Student: The target is a hemerythrin-like domain-containing protein from Clostridium: MKIDNLLRQHREIYKDLDKIKKLISNSDFENYYTEFSRDLSLLSGKLQIHLNTEDKFLYPALLKKEDLKEKTQKYIIEIKNLFNDFTEYKNKFNTKSKLMNYDETFIKKETIYMIKQIESRMIKEEGDIYELC

The starting binder is a nanobody: QWQLVESGGGLVQAGGSLRLSCTASGFTSDIFMMGWYRQTAGNEREWVAWIIGGGNIEYADSVKGRFTISRDNAKNTVYLQMNSLKPEDTAVYYCATRLRYTPSGMSWGQGTPVTVSS

A model of the two together, with the target as the first chain:
């Protein structure tokens, strides 16, 4: 199994996360709500593609290894839960109209939290999960 | 031509302390993550602690309260202060780094052995 494609997908996700970080760091963030909601939708699509790639090629290979089955199942549960949390987060903010219903500080705080969770998971994949192949 | 230079390993009695350091040089961009992993013979490498981005610090449950990770960005050096060491902490400790935008993933040091005698 080739890990290079998964790592390429991680690089593209990091780029999208950094665009979002830059948008929320603006003092006039409300002027960027349309761009922010569009960038969230694009990130969501890339995360789904990445999860689908792992579900199709990575996890089945690891599940065949008896000594890794329990550990792999735990990793699968963890990423599914994170993606559900991200989906709930994204659905609150994926249009300008929805964003206008929330306090700006709340939007930034939720966004920072989700970015940290995604970044931590990607590093865990690179340091632990991908090394098992 | 990047390098990761680890130091601070050795033999110590249970209950003792060690401080590991790892200095990174020759990387082409800012280092996004610096961290420590460890490995015992016949087992897979185990995560210990990391600092990600601007200060997202996390520890494995087995070391929380005993180990402290810190980073000196000016020196590109990460430290692992290991207190209240137990025989089960015996392992080869590896420094790990990750650039933010590299497609190649993590970079690993050669490892520094730590032995905790009972």
């Amino acid at each position: 199994m080739k890990i290079d494609n998964l790592l390429r997908q991680h690089r593209e996700i990091y780029k999208d996360l950094d665009k979002i970080k830059k948008l929320i760091s603006n003092s006039d963030f409300e002027n960027y709500y349309t761009e922010f909601s569009r960038d969230l939708s694009l990130l969501s699509g890339k995360l789904q593609i990445h999860l689908n790639t792992e579900d199709k090629f990575l996890y089945p290979a690891l599940l065949k290894k008896e000594d890794l089955k329990e550990k792999t199942q735990k990793y699968i549960i963890e990423i599914k839960n994170l993606f559900n949390d991200f989906t709930e987060y994204k659905n609150k903010f994926n249009t300008k109209s929805k964003l206008m219903n929330y306090d700006e500080t709340f939007i930034k705080k939720e966004t920072i939290y989700m970015i940290k969770q995604i970044e931590s998971r990607m590093i865990k994949e690179e340091g632990d999960i991908y090394e098992l192949c | 031509q990047w390098q990761l230079v680890e130091s601070g390993g050795g033999l110590v009695q249970a209950g003792g302390s060690l401080r590991l350091s790892c200095t990174a040089s020759g990387f082409t961009s800012d280092i996004f993550m610096m961290g420590w992993y460890r490995q015992t013979a016949g087992n897979e490498r185990e995560w210990v602690a990391w600092i990600i981005g601007g200060g997202n610090i996390e520890y494995a449950d087995s070391v929380k309260g005993r180990f402290t990770i810190s980073r000196d960005n000016a020196k590109n050096t990460v430290y692992l202060q290991m207190n209240s060491l137990k025989p089960e902490d015996t392992a080869v400790y590896y420094c790990a780094t990750r650039l933010r935008y590299t497609p190649s993933g993590m970079s690993w040091g050669q490892g520094t052995p730590v032995t905790v005698s009972s």

Where do they meet?

Tutor: On a helical face of the target. Every structure and outcome here comes from prediction, and nothing is measured. Numbering is sequential along each chain, with no antibody scheme.

The binder's Met33 in CDR1, Trp50 and Ile52 in CDR2, and Arg98 in CDR3 gather around target Ile123. CDR2 also hydrogen-bonds to target Ser120, while CDR3 reaches target Tyr14, Asp18 and Glu126. Framework residues cover the target's Gly127, Glu131 and Leu132. Each candidate is made from the incumbent, the best design so far, and compared with it.

Student: What does I52Q do in CDR2?

Tutor: It ranks far worse. Binder Ile52 lies against target Ser120 and Ile123, and with glutamine the nanobody cannot be placed reliably. A polar amide is probably a poor substitute for a branched hydrocarbon beside the target's isoleucine.

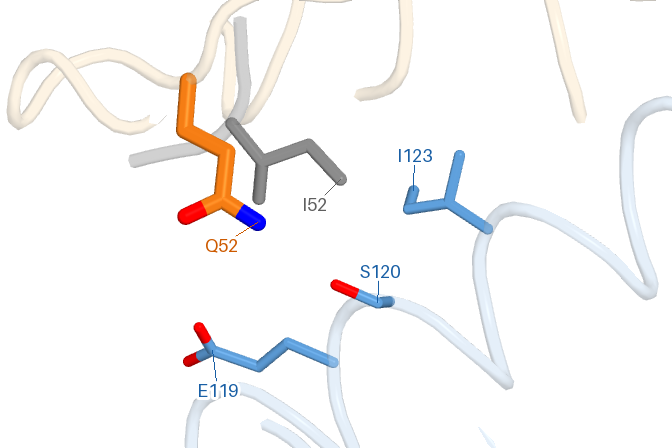
I52Q is overlaid on the earlier pose, with the old side chain gray, the new one orange, and target Glu119, Ser120 and Ile123 blue. Each close-up shows one of several predicted models, with close polar atoms joined by dashes; only those that persist from model to model count as bonds in the text.

Student: And R100Q, in CDR3?

Tutor: The ranking is about level, so arginine stays. Binder Arg100 touches target Tyr14 and forms salt bridges with Asp18 and Glu119, but sits near the positive Lys21. Glutamine hydrogen-bonds to target Asp18, while binder Arg98 gains contact with Tyr14 and binder Tyr101 loses it. A neutral partner for Asp18 seems sufficient.

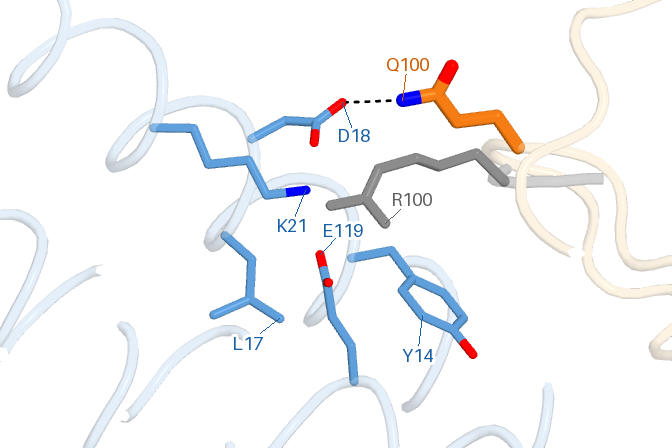
R100Q is shown with target Tyr14, Asp18, Lys21 and Glu119.

Student: How does N56I fare?

Tutor: The modelled interface deteriorates sharply. Asn56 in CDR2 hydrogen-bonds to target Ser120, which an isoleucine side chain cannot do. That loss is a plausible cause, though the candidate gives no dependable arrangement to inspect.

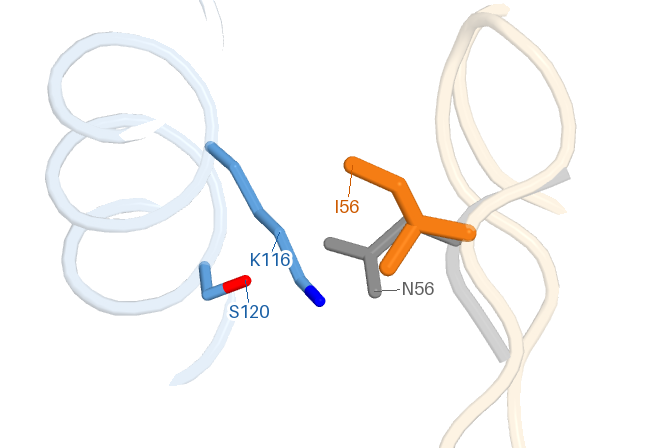
N56I appears beside target Lys116 and Ser120.

Student: What about N56V?

Tutor: It is far inferior by the score, again with uncertain placement. Valine is smaller than isoleucine but equally unable to bond with the hydroxyl of target Ser120, suggesting that size alone is not the trouble.

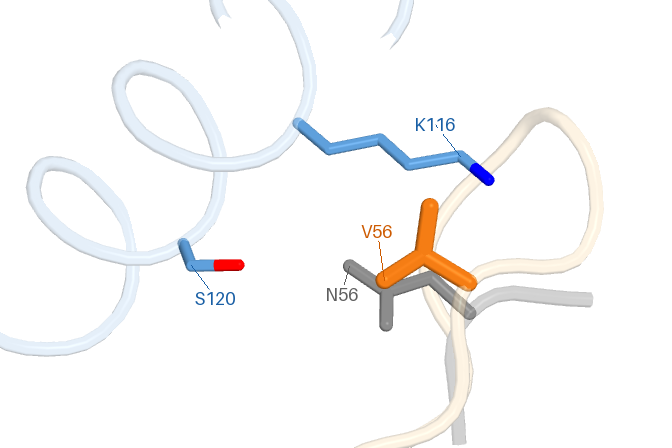
N56V appears beside target Lys116 and Ser120.

Student: What happens with G105F in CDR3?

Tutor: This ranks much worse. Binder Gly105 only grazes target Leu7 and Glu126, and phenylalanine leaves the complex poorly defined. The ring may lack room, or the loop may need glycine's backbone freedom.

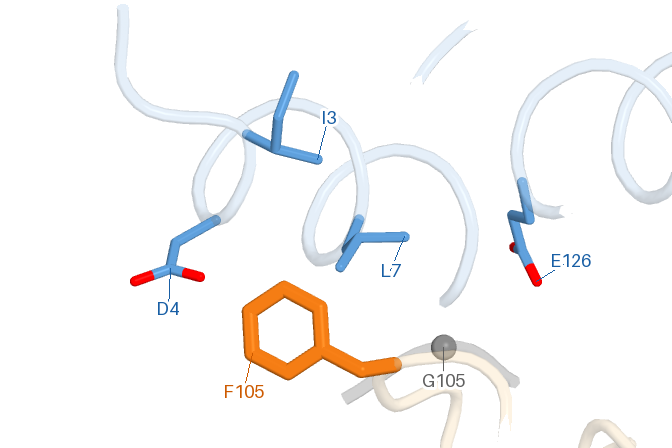
G105F is overlaid on the earlier pose near target Ile3, Asp4, Leu7 and Glu126.

Student: And N56Q?

Tutor: It ranks worse, though less severely than the hydrophobic replacements. Glutamine keeps the amide but extends it by one carbon, and no trustworthy pose emerges. The hydrogen bond to target Ser120 may depend on asparagine's particular reach.

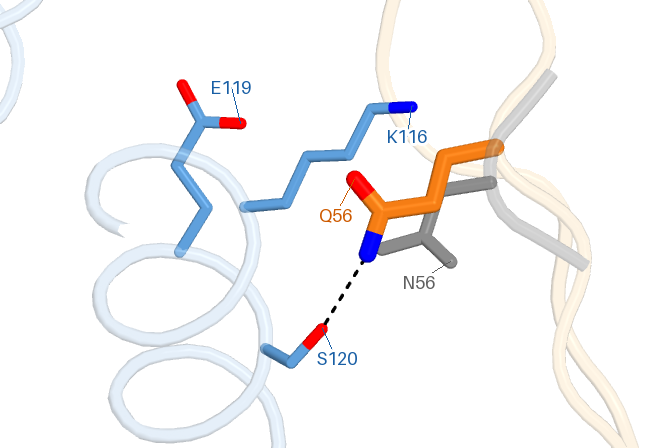
N56Q is drawn with target Lys116, Glu119 and Ser120.

Student: What comes of G53D in CDR2?

Tutor: The modelled interface improves, and this candidate becomes the incumbent. Neither glycine nor aspartate touches the target consistently here, so the contacts do not explain the gain. An effect on loop shape or longer-range electrostatics is possible.

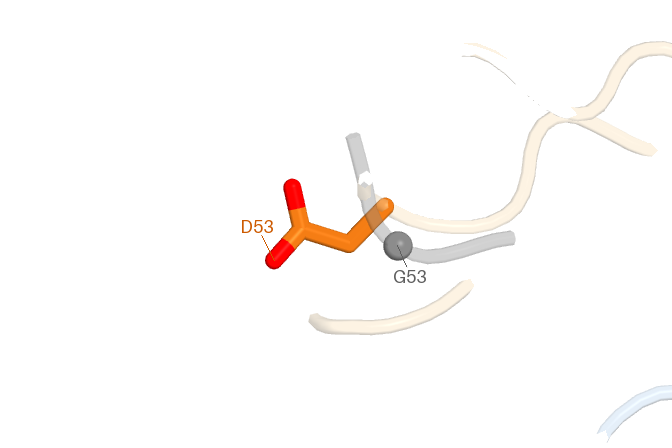
G53D is shown with no target residue near enough to draw.

Student: With Asp53 in place, how does R98D do?

Tutor: It is far inferior by the score. Binder Arg98 rests against target Ile123 and forms a salt bridge with Glu126. With aspartate, the model finds no reliable docking. The likely reason is that a short, negative side chain both loses that packing and repels the glutamate.

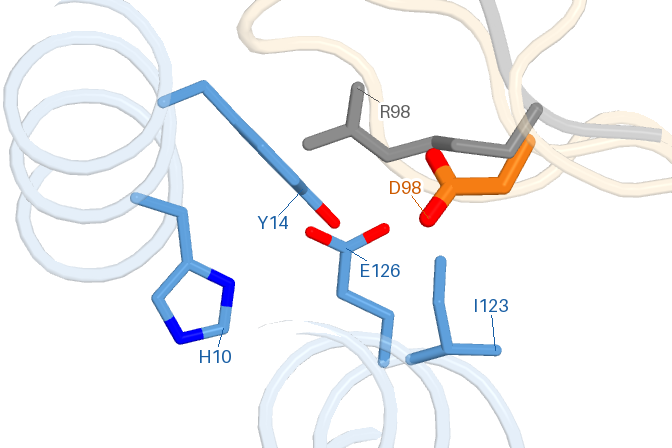
R98D is overlaid on the earlier pose with target His10, Tyr14, Ile123 and Glu126.

Student: What about S104I in CDR3?

Tutor: It ranks better and is carried forward alongside G53D. Both serine and isoleucine merely brush target Leu7, and binder Arg100 loses its salt bridge to target Glu119. A hydrophobic neighbor may suit the leucine, but such light contact is thin evidence for the cause.

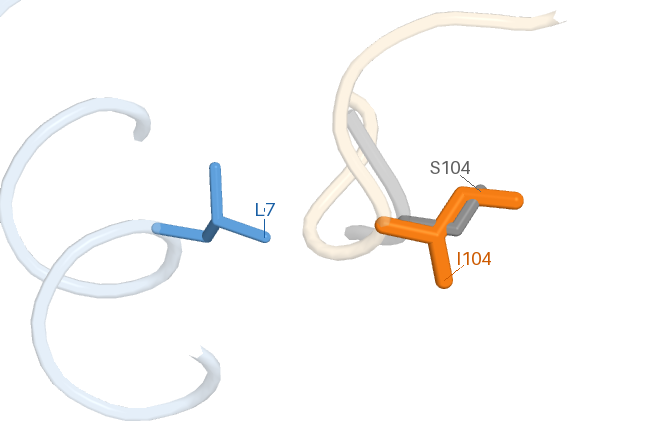
S104I is shown next to target Leu7.

Student: And I104T from there?

Tutor: The modelled interface deteriorates, so Ile104 stays. Threonine makes similarly faint contact with target Leu7. Since it shares isoleucine's branching near the backbone, the advantage over both serine and threonine may come from greater size or hydrophobicity.

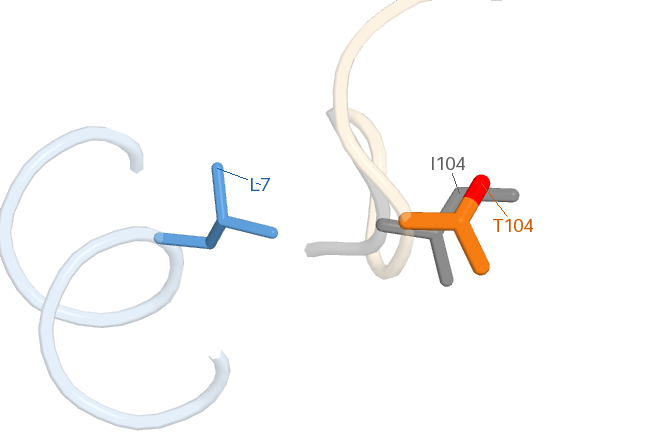
I104T is shown next to target Leu7.

Student: What does M106R do, further along CDR3?

Tutor: It ranks far worse. In the incumbent, Met106 lies across target Ile123, Glu126 and Gly127. Arginine instead forms a salt bridge with target Glu131, and the nanobody moves. Binder Trp47 gains target Gly127 and Asp128, but binder Phe32 loses Glu119 and Ile123, and binder Tyr37 loses Gly127. The new contacts apparently fail to offset the cost of accommodating arginine.

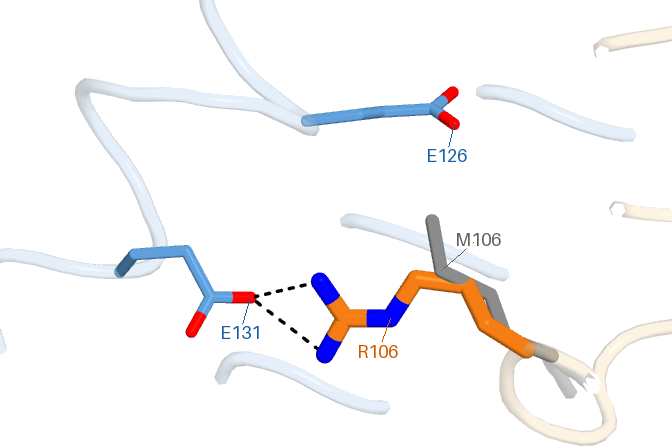
M106R is shown with target Glu126 and Glu131, the old binder superimposed on the new pose.

Student: And G105R?

Tutor: By the score it is inferior. Arginine finds no lasting partner where glycine skims target Leu7 and Glu126. Binder Arg98 loses packing against target Ile123 and Glu126, and binder Tyr37 leaves Gly127. Meanwhile binder Asp53 pairs with target Lys21 but approaches the acidic Asp18 and Glu119. Taken with G105F, this suggests that large side chains here disturb the loop.

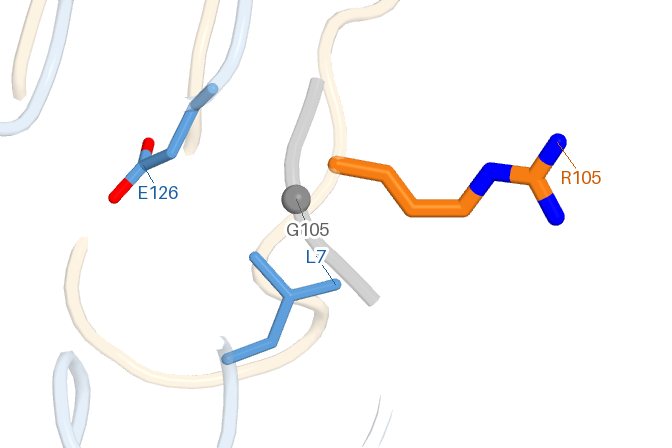
G105R is drawn with target Leu7 and Glu126.

Student: How does M106Q compare?

Tutor: It ranks about the same, and Met106 is retained. Glutamine gives up methionine's target contacts, and the nanobody repositions, with binder Trp47, Phe32 and Tyr37 changing contacts as they do in M106R. So methionine's packing seems dispensable, and movement alone cannot explain arginine's penalty. Its charge or bulk may matter more.

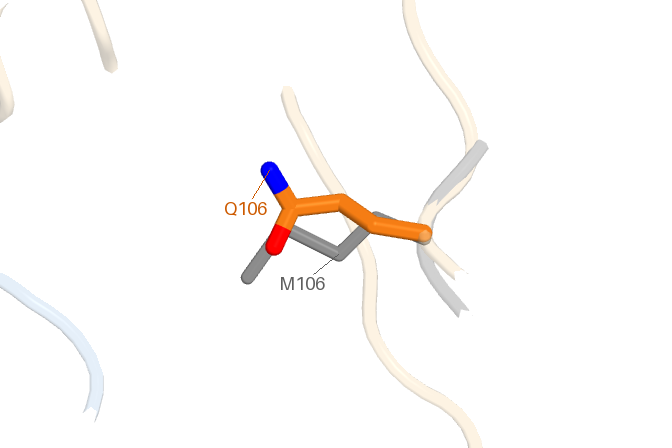
M106Q is shown with the old binder superimposed on the new pose and no target residue within drawing range.

Student: What about Y101L in CDR3?

Tutor: The modelled interface holds roughly steady, leaving the incumbent in place. Binder Tyr101 contacts target Arg11, Tyr14, Lys15 and Asp18, hydrogen-bonding to the last. Leucine keeps all but Asp18, while binder Arg100 regains target Tyr14 and the Glu119 salt bridge. Packing may be this position's main job, or the neighbor may compensate.

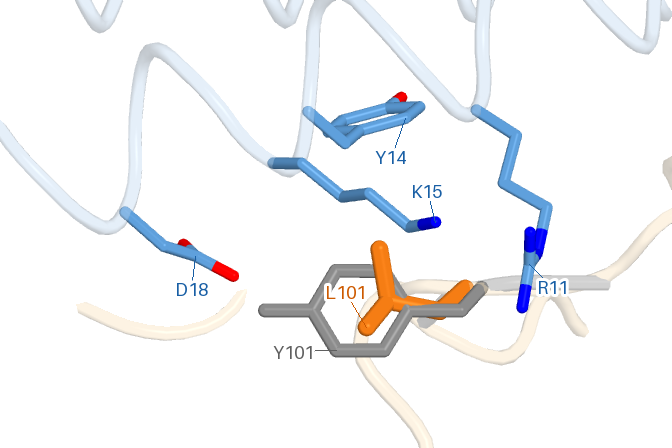
Y101L appears among target Arg11, Tyr14, Lys15 and Asp18.

Student: And R98K?

Tutor: That candidate ranks worse. Like arginine, lysine touches target Tyr14 and Ile123 and forms a salt bridge with Glu126, so the contacts leave the difference unexplained. Arginine's flat guanidinium group may offer better packing or hydrogen-bond geometry. Positive charge alone appears insufficient.

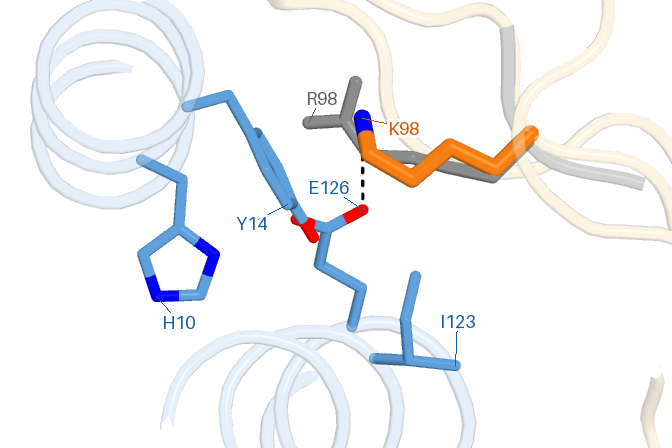
R98K appears among target His10, Tyr14, Ile123 and Glu126.

Student: What follows from R100A?

Tutor: The modelled interface deteriorates. The salt bridge to target Asp18 disappears, and alanine only just reaches target Arg11. As the nanobody resettles, its Phe32 trades target Glu119 and Ile123 for Arg11, and its Glu44 leaves Leu132. Since glutamine is tolerated in the starting design, this position probably needs a polar group long enough to reach Asp18, charged or not.

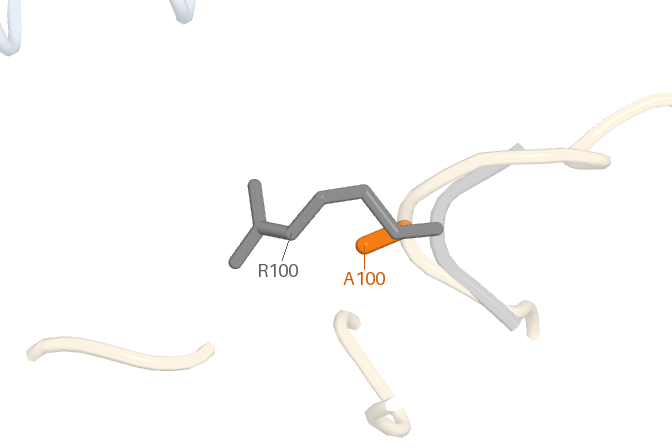
R100A is shown with the old binder superimposed on the new pose and no target residue close enough to include.

Student: How does S29G in CDR1 fare?

Tutor: It is superior by the score and joins the incumbent. Neither residue keeps contact with the target. Elsewhere, binder Asp53 gains a salt bridge to target Lys21 while nearing the like-charged Asp18 and Glu119. Glycine may let the loops settle differently, but those same contacts appear with G105R, so they do not explain the gain by themselves.

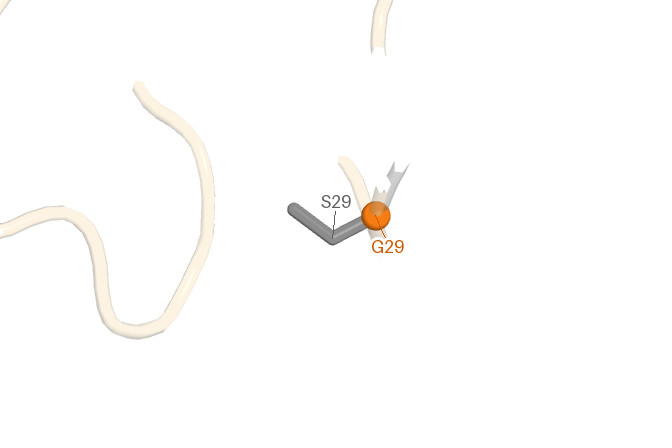
S29G is shown with no target residue near enough to draw.

Student: And M106Y?

Tutor: It ranks much worse. Binder Met106 lies against target Glu126 and Gly127, whereas tyrosine yields no convincing placement. With glutamine tolerated and arginine disfavored, the position seems to suit a flexible, uncharged side chain of moderate size.

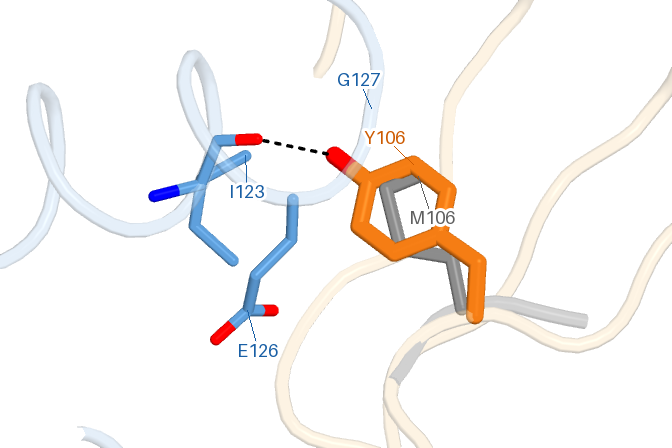
M106Y is drawn with target Ile123, Glu126 and Gly127.

Student: Which design is best overall?

Tutor: The one carrying S29G/G53D/S104I, which ranks far better than the start and has a confidently predicted interface. Its sequence is: QWQLVESGGGLVQAGGSLRLSCTASGFTGDIFMMGWYRQTAGNEREWVAWIIDGGNIEYADSVKGRFTISRDNAKNTVYLQMNSLKPEDTAVYYCATRLRYTPIGMSWGQGTPVTVSS

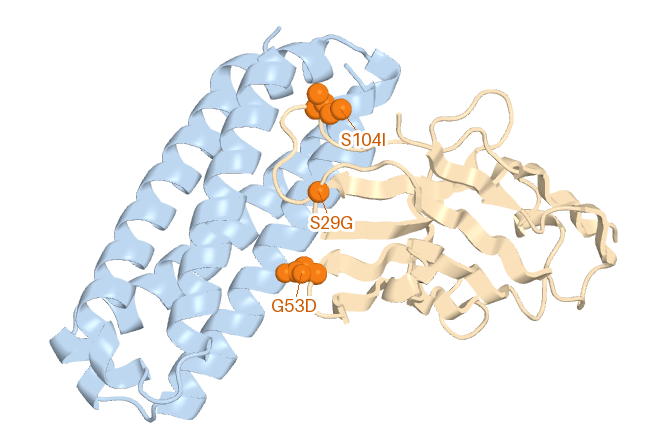
The whole final complex has the target in pale blue, the binder in pale orange, and the side chains that differ from the start as orange spheres.

Student: What does this target want from a binder?

Tutor: The predictions favor hydrophobic cover around target Ile123, bordered by well-fitted polar contacts. Binder Phe32, Met33, Trp50 and Ile52 supply that cover, and framework Tyr37 and Trp108 extend it over target Gly127, though only Ile52 among these is tested by mutation. At the border, the favored binder residues are Asn56 for target Ser120, Arg98 for target Glu126, and a long polar residue at 100 for target Asp18. Binder position 101 accepts tyrosine or leucine, and 106 accepts methionine or glutamine.

The predictions also prefer Gly29, Asp53 and Ile104 in the binder's loops, for less certain reasons. They disfavor a polar amide at 52, hydrophobic or longer residues at 56, charge reversal or even lysine at 98, truncation at 100, bulk at 105, and arginine or tyrosine at 106.